Scientist: What surface of the target does the binder cover?

Colleague: A patch of loops, strand and helix on a cell wall hydrolase from Menderavirus, mixing aromatic side chains with polar and positively charged ones. Every structure and binding outcome here is computed, not measured.

Scientist: The target sequence is: MFMNKIILMIGLTFPSVMGVSTPEPLPEMPVAIEEAYSEKDVDCLARNIYFEASGESFTGKLSAGFVAFNRSEAKAFPNTICEVVYQKSRGVCQFSWVCQRKNHVPMLRNPMDHQAWEESKWAAIQILEGSAKDPTHGALFYHTVAVNPVWNRKMTQTALIGTHRFFK

The starting 77-residue minibinder, our first template, is: MKILENANFTPEQQEIIDFAKAVLSGKLSEEDKDDFTEELGEDGIEALFDRIADFDDLDEESEEVKTVLFRMINPAQ

The two are predicted to dock like this:
Amino acid sequence: MFMNKIILMIGLTFPSVMGVSTPEPLPEMPVAIEEAYSEKDVDCLARNIYFEASGESFTGKLSAGFVAFNRSEAKAFPNTICEVVYQKSRGVCQFSWVCQRKNHVPMLRNPMDHQAWEESKWAAIQILEGSAKDPTHGALFYHTVAVNPVWNRKMTQTALIGTHRFFK
Amino acid sequence: MKILENANFTPEQQEIIDFAKAVLSGKLSEEDKDDFTEELGEDGIEALFDRIADFDDLDEESEEVKTVLFRMINPAQ
Repeated sequence: MFMNKIILMIGLTFPSVMGVSTPEPLPEMPVAIEEAYSEKDVDCLARNIYFEASGESFTGKLSAGFVAFNRSEAKAFPNTICEVVYQKSRGVCQFSWVCQRKNHVPMLRNPMDHQAWEESKWAAIQILEGSAKDPTHGALFYHTVAVNPVWNRKMTQTALIGTHRFFK
Repeated sequence: MKILENANFTPEQQEIIDFAKAVLSGKLSEEDKDDFTEELGEDGIEALFDRIADFDDLDEESEEVKTVLFRMINPAQ
């Protein structure tokens, strides 16, 4: 669902409301909102995770998502998730699926695609909420283990996760 | 290591470093980076990147400059 509101500073000692069945717990409490992310941020990040890592484990999905998130926090990159995901440099998309696909909406053809999409959304939420630990240790780049680009000896490898090596 | 303060750079290399710092300040667009790369040429930028990348234990500012230079010569990354 869309999170259109920043949630909250108010440390909460909410009294439970008498006389209402509480079939679902509400969010814990409004506190002053210090996390500035939107439903658009979740959507951009989740799409990137899905197209970059749909076949990877959940940790692999987190890892792909953290690269885009880490870029959005680094000075050398744009400072929003969507700008990072859709960034081009000299006409080259930073994430190739952006240029390779006409339709950027995940096409969920079978139960496995649905599961990958649900996992991608959940990974994006955990990253943006700050509730997941970064398995890549701050990586800004990655490549598959199937290739050996010259540049990887010039960068610091921070992790090997699934079929990818991560660097900063 | 504060390579940006402790190494001798050519005037061209210092110009590239100054440009990278301007990028890090958030004041330059992708078009500005593309224009600078085209005008100066990738070879000079790559030579500086390689020189900086040969140092171990770079401080944060040097790592950030290294990242900017890497991006300018590796647009697919």

Is the T37V+T67V mutant a poorer binder than that template?

Colleague: No, it is predicted to bind better, and becomes the template. Binder V37, in helix 2, only grazes target R90, as threonine did. V67, in helix 4, keeps target A76 and F77 and trades F141 for L140. Replacing a hydroxyl with a methyl plausibly suits these nonpolar neighbours, though neither mutation is isolated.

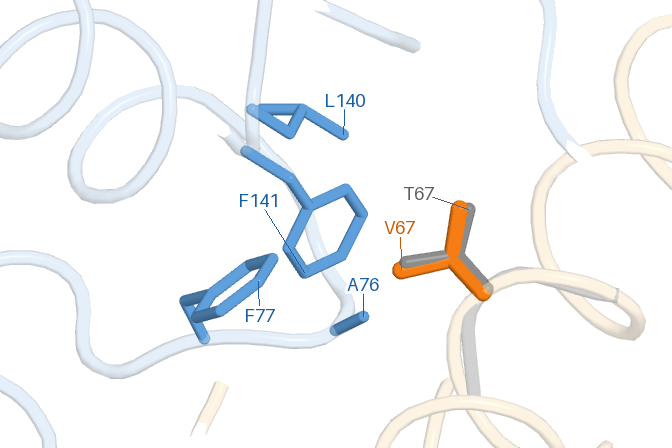
Binder T67V beside target A76, F77, L140 and F141, with the old side chain gray, the new orange and target residues blue. In every panel, a dashed line is a polar contact in that particular model; the text counts only contacts that most of the models share.

Scientist: Judge E30D+V37L: does binding drop?

Colleague: Yes, predicted binding drops sharply. In helix 2, E30 hydrogen-bonds to target Q87, whereas the shorter aspartate seems hardly to reach it. L37 rests more fully against target R90, but binder D34, K66 and V68 each lose a contact.

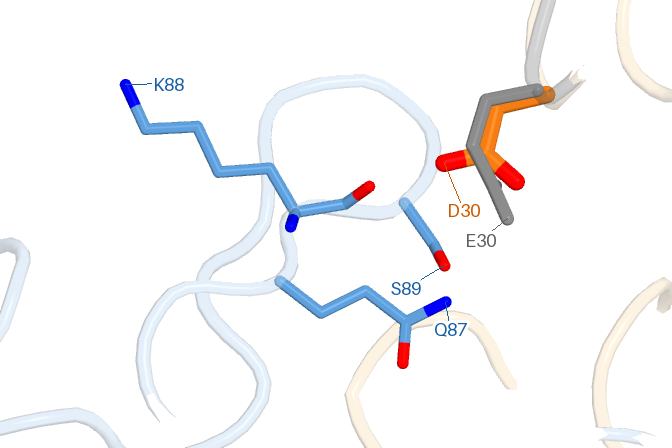
Binder E30D beside target Q87, K88 and S89.

Scientist: Tell me whether E30S+F70S affects binding.

Colleague: It seems to: predicted binding weakens greatly, with no reliable placement on the target. F70, in helix 4, nestles against target F141, W151 and M155. Small, polar serine probably cannot cover that hydrophobic patch, nor reach target Q87 from position 30.

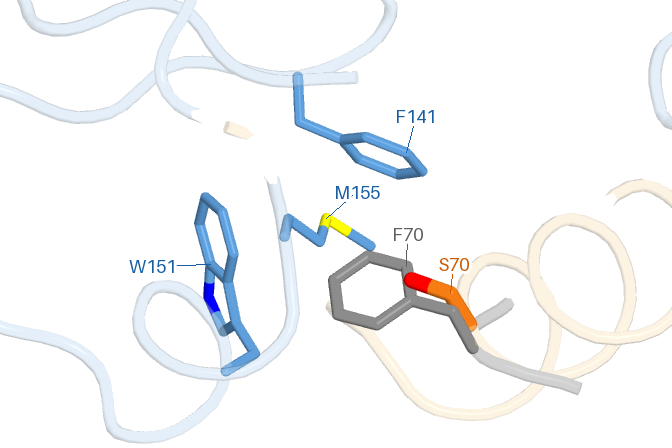
Binder F70S beside target F141, W151 and M155.

Scientist: Would L24M+F70A bind weaker than the template, or stronger?

Colleague: Much weaker, the predictions suggest, and its position is uncertain. The template's L24, in helix 1, lies against target K75 and A76. Methionine is a mild change there, so I suspect the loss of the F70 ring more.

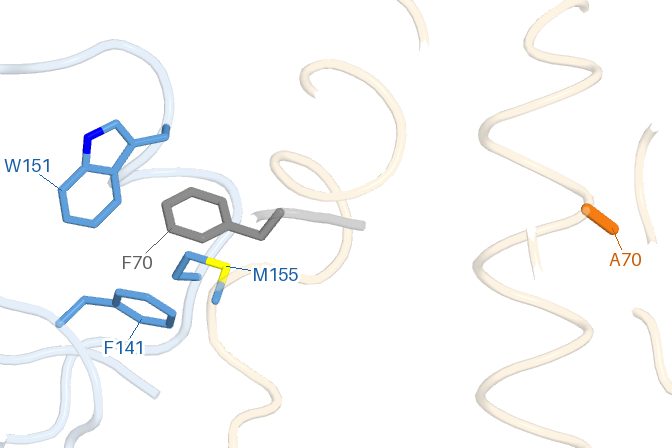
Binder F70A, overlaid on the template's pose, beside target F141, W151 and M155.

Scientist: If F70P+P75G were made, would you call it a stronger or weaker binder?

Colleague: Far weaker in the prediction, with no convincing complex. Proline removes the ring at 70 and may distort helix 4. Glycine probably loosens the following loop, where P75 touches target S89 and R90 and makes a backbone hydrogen bond to Q94.

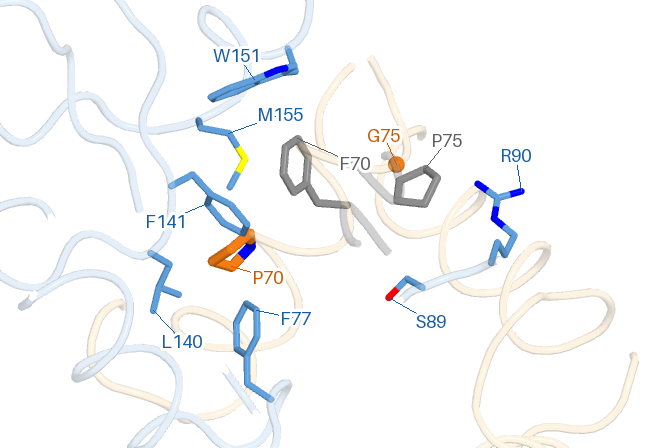
Binder F70P+P75G, overlaid on the template's pose, beside target F77, S89, R90, L140, F141, W151 and M155.

Scientist: Is V67F+N74S a poorer binder than the template?

Colleague: Yes, predicted to be much poorer, with no dependable docking. Phenylalanine may be too bulky for valine's place among target A76, F77 and L140. The binder's loop residue N74 only brushes target R90 and W151, making it the lesser suspect.

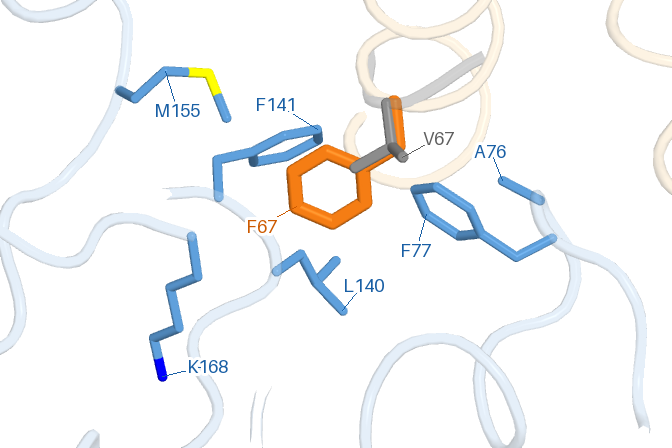
Binder V67F beside target A76, F77, L140, F141, M155 and K168.

Scientist: Judge E30Y+A53W: does binding drop?

Colleague: Yes, computed binding falls steeply, and the placement is unresolved. Tyrosine replaces the glutamate that bonds to target Q87, while tryptophan adds bulk in helix 3, where alanine skims target K154. Either ring could crowd the interface.

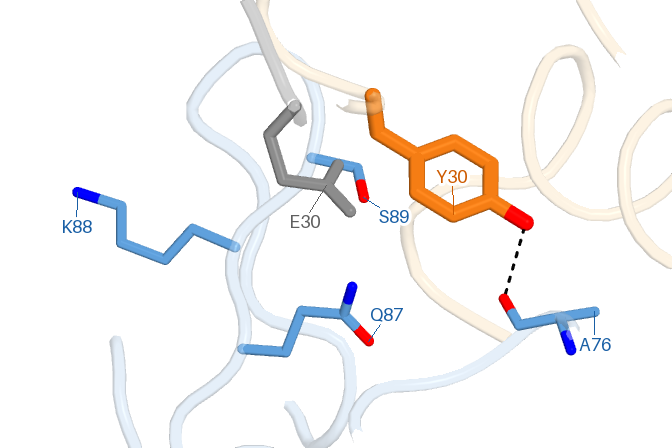
Binder E30Y beside target A76, Q87, K88 and S89.

Scientist: Does R71Y+P75F affect binding?

Colleague: It appears to: modelled binding is far weaker, without a trustworthy pose. Binder R71, in helix 4, lies along target F77 and F141 and hydrogen-bonds to S89 and Q94. Tyrosine is unlikely to do both jobs, and phenylalanine sacrifices proline's compact shape in the loop.

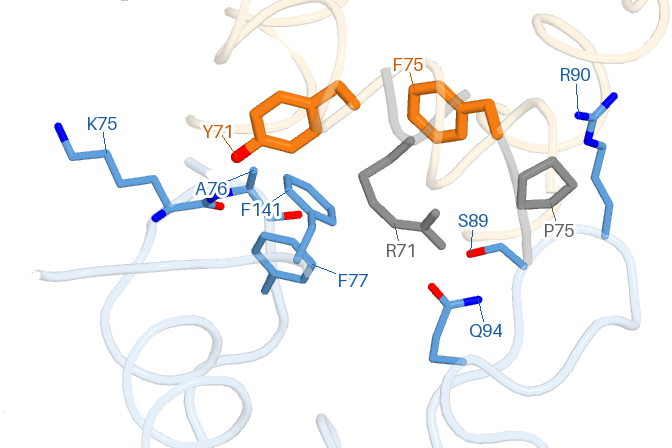
Binder R71Y+P75F, overlaid on the template's pose, beside target K75, A76, F77, S89, R90, Q94 and F141.

Scientist: Would D50Q+V68Y bind weaker or stronger?

Colleague: Much weaker, by prediction, with no clear binding mode. Neutral glutamine cannot keep the salt bridge from D50, in helix 3, to target K154. Tyrosine may also overfill the spot where V68, in helix 4, meets target A76.

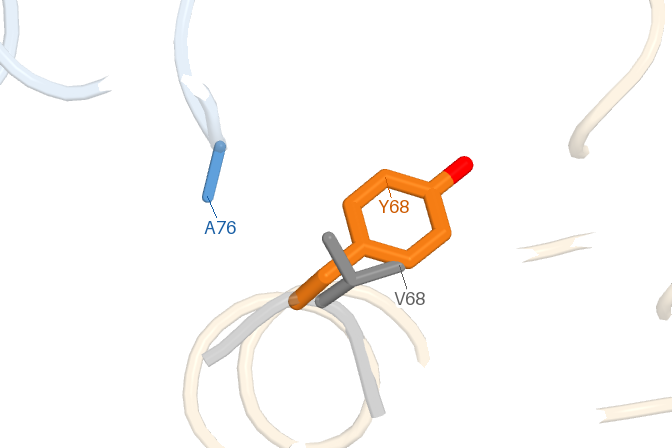
Binder V68Y beside target A76.

Scientist: Would you call V67L+V68W a stronger or weaker binder?

Colleague: Far weaker, as modelled, and its docking is doubtful. Both template valines sit against target A76. The replacements remain hydrophobic but are larger, which suggests that space is limited here.

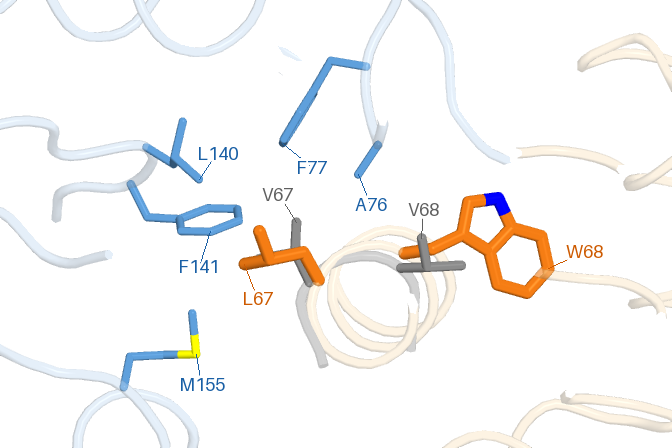
Binder V67L+V68W beside target A76, F77, L140, F141 and M155.

Scientist: Is F70H+A76L a poorer binder?

Colleague: Yes, much poorer in the prediction. H70 keeps target F141, W151 and M155, but its smaller, more polar ring may suit them less. In the binder's loop, L76 presses on target V92, which alanine scarcely touched, while neighbouring Q77 loses target W151.

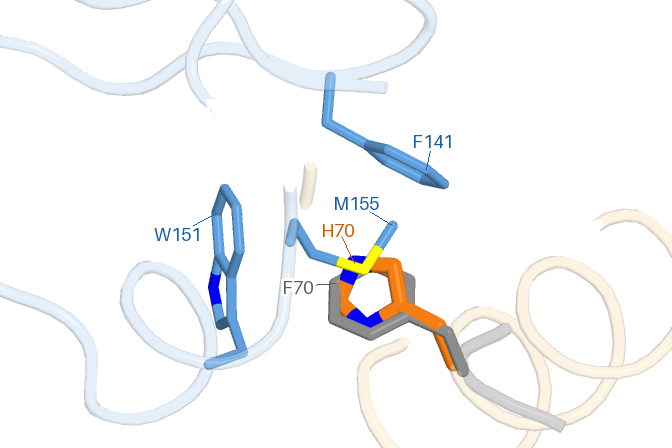
Binder F70H beside target F141, W151 and M155.

Scientist: Judge E30F+F49H: does binding drop?

Colleague: Yes, it is expected to drop heavily, and no credible pose emerges. Phenylalanine's ring cannot replace the hydrogen bond to target Q87. Histidine adds polarity in helix 3, where F49 rests on target K154 and M155. Either could hurt.

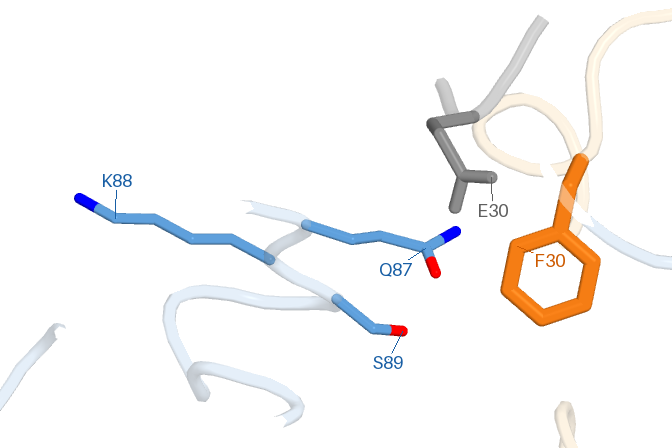
Binder E30F beside target Q87, K88 and S89.

Scientist: Tell me whether K66Y+R71W+I73A affects binding.

Colleague: It seems to: predicted binding weakens severely, leaving the arrangement uncertain. All three lie in helix 4. Tryptophan probably cannot reproduce binder R71's hydrogen bonds, and tyrosine replaces a lysine that bonds to target K154's backbone and touches M155. I73 only grazes target R90.

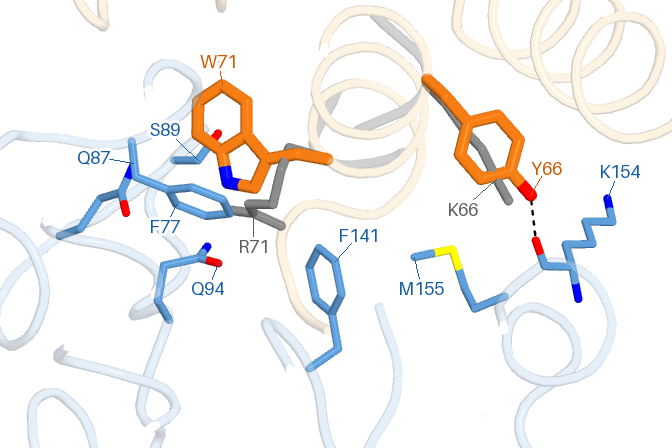
Binder K66Y+R71W beside target F77, Q87, S89, Q94, F141, K154 and M155.

Scientist: Would E30Q+D34Q bind weaker or stronger?

Colleague: Weaker, the predictions say, so the template stays. Q30 loses the bond to target Q87. Q34, in helix 2, still touches target R90 but no longer offers it an opposite charge. Binder E64 gains a salt bridge to target K75, while binder R71 trades its bond to target S89 for one to the backbone of target A76.

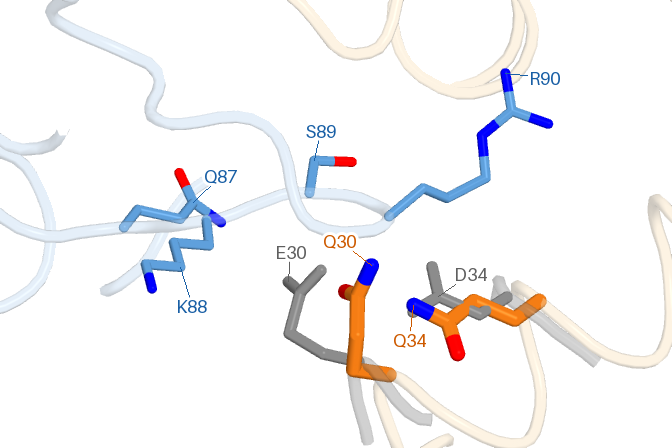
Binder E30Q+D34Q beside target Q87, K88, S89 and R90.

Scientist: And would you call E30Q+M72L stronger or weaker?

Colleague: Stronger, as predicted, making it the new template. Here Q30 hydrogen-bonds to both target Q87 and S89 and lies against K88. L72, in helix 4, keeps methionine's backbone bond to target R90. Glutamine's fit apparently depends on its companions: keeping D34, adding L72, or both may matter.

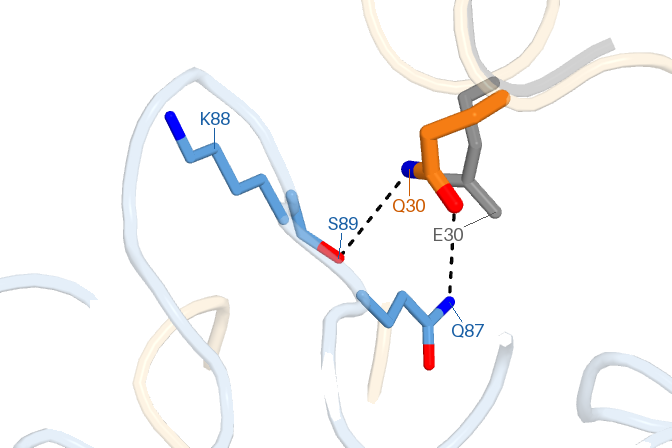
Binder E30Q beside target Q87, K88 and S89.

Scientist: Is A22D+L28K+A76G a poorer binder than this template?

Colleague: No, it is predicted to bind better, and takes over as template. Binder positions 22, in helix 1, and 28, in a loop, make no steady target contact before or after. G76 skims target V92 and Q94, as alanine did, plus C93. Binder K66 picks up target M155 while Q77 loses target F141. These contacts don't really explain the gain.

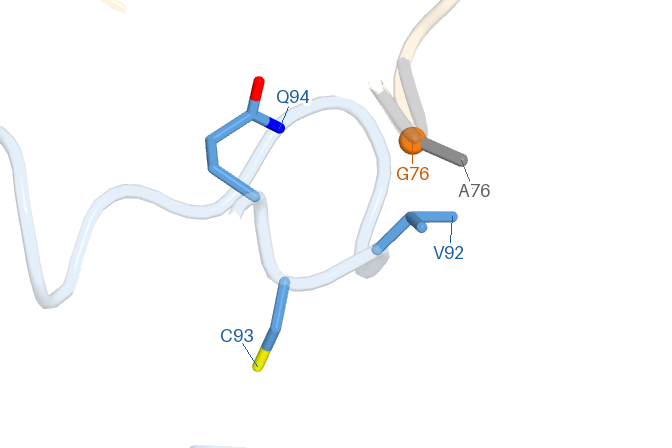
Binder A76G beside target V92, C93 and Q94.

Scientist: Judge F49Y+F70M: does binding drop?

Colleague: Yes, predicted binding drops a long way. M70 keeps the same three target partners, perhaps fitting them less well than a flat ring. Y49 keeps target K154 but loses M155, as does binder K66, and the salt bridge to K154 shifts from binder D50 to D54.

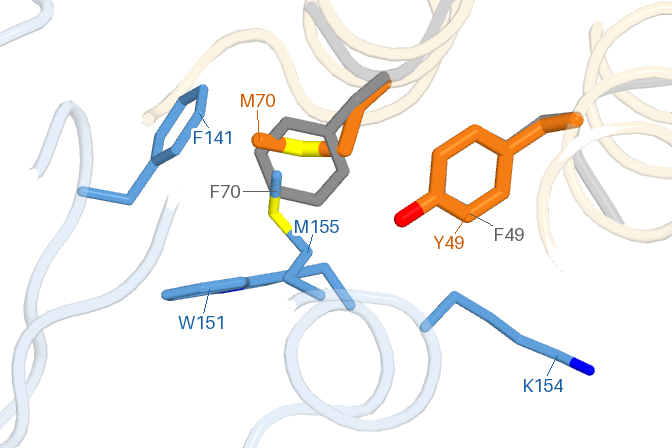
Binder F49Y+F70M beside target F141, W151, K154 and M155.

Scientist: Does K33R+D34G+E42H affect binding?

Colleague: It seems to: computed binding weakens greatly. Target R90 loses both acidic partners: D34, which bonded to its backbone, and E42, in helix 3, which formed a salt bridge. Where binder K33 only brushed target A76 and Q87, R33 brings a positive charge against R90, probably repelling it. Binder Q30 also loses target K88 and S89.

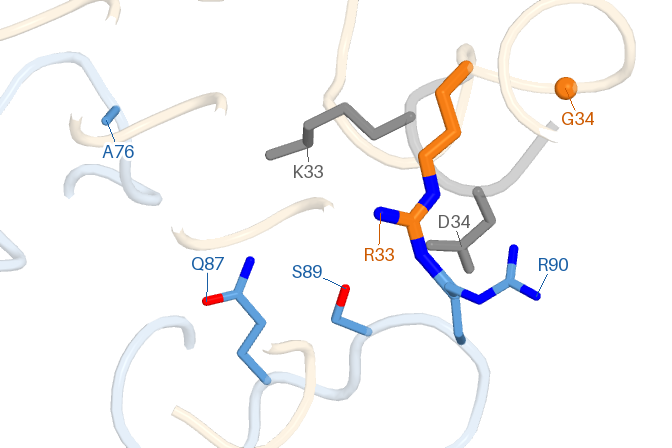
Binder K33R+D34G beside target A76, Q87, S89 and R90.

Scientist: Which design is best overall?

Colleague: The one carrying A22D+L28K+E30Q+T37V+T67V+M72L+A76G. It is predicted to bind far better than the start, with a confidently modelled interface.

Its sequence is: MKILENANFTPEQQEIIDFAKDVLSGKKSQEDKDDFVEELGEDGIEALFDRIADFDDLDEESEEVKVVLFRLINPGQ

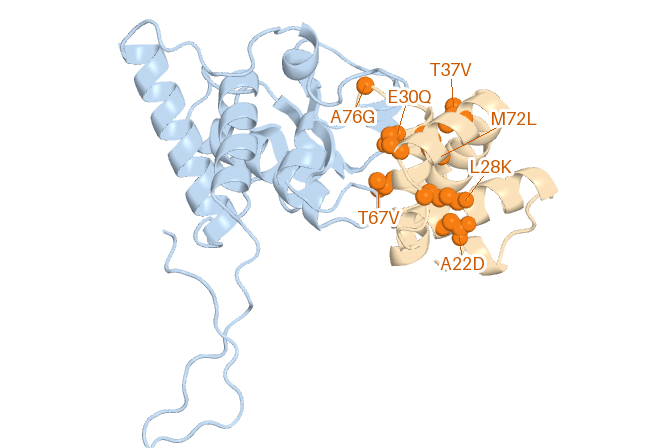
The whole final complex, with the target pale blue, the binder pale orange and side chains differing from the start as orange spheres.

Scientist: What does this target want from a binder?

Colleague: Mutations always come in groups here, so individual roles are inferred. The predictions favor phenylalanines at binder positions 70 and 49, covering target F141, W151, M155 and K154, and compact valines at 67 and 68 against target A76. They favor arginine at 71, spanning the aromatic and polar parts of the site, and proline at 75 against the target's S89–Q94 loop. Binder D34 and E42 suit target R90, while D50 and K66 hold target K154. Glutamine at 30 suits target Q87 and S89, at least alongside D34 and L72.

The predictions argue against replacing F70 or binder R71, enlarging the valines at 67 and 68, putting short or aromatic side chains at 30, and swapping the acids around target R90 for neutral or positive neighbours.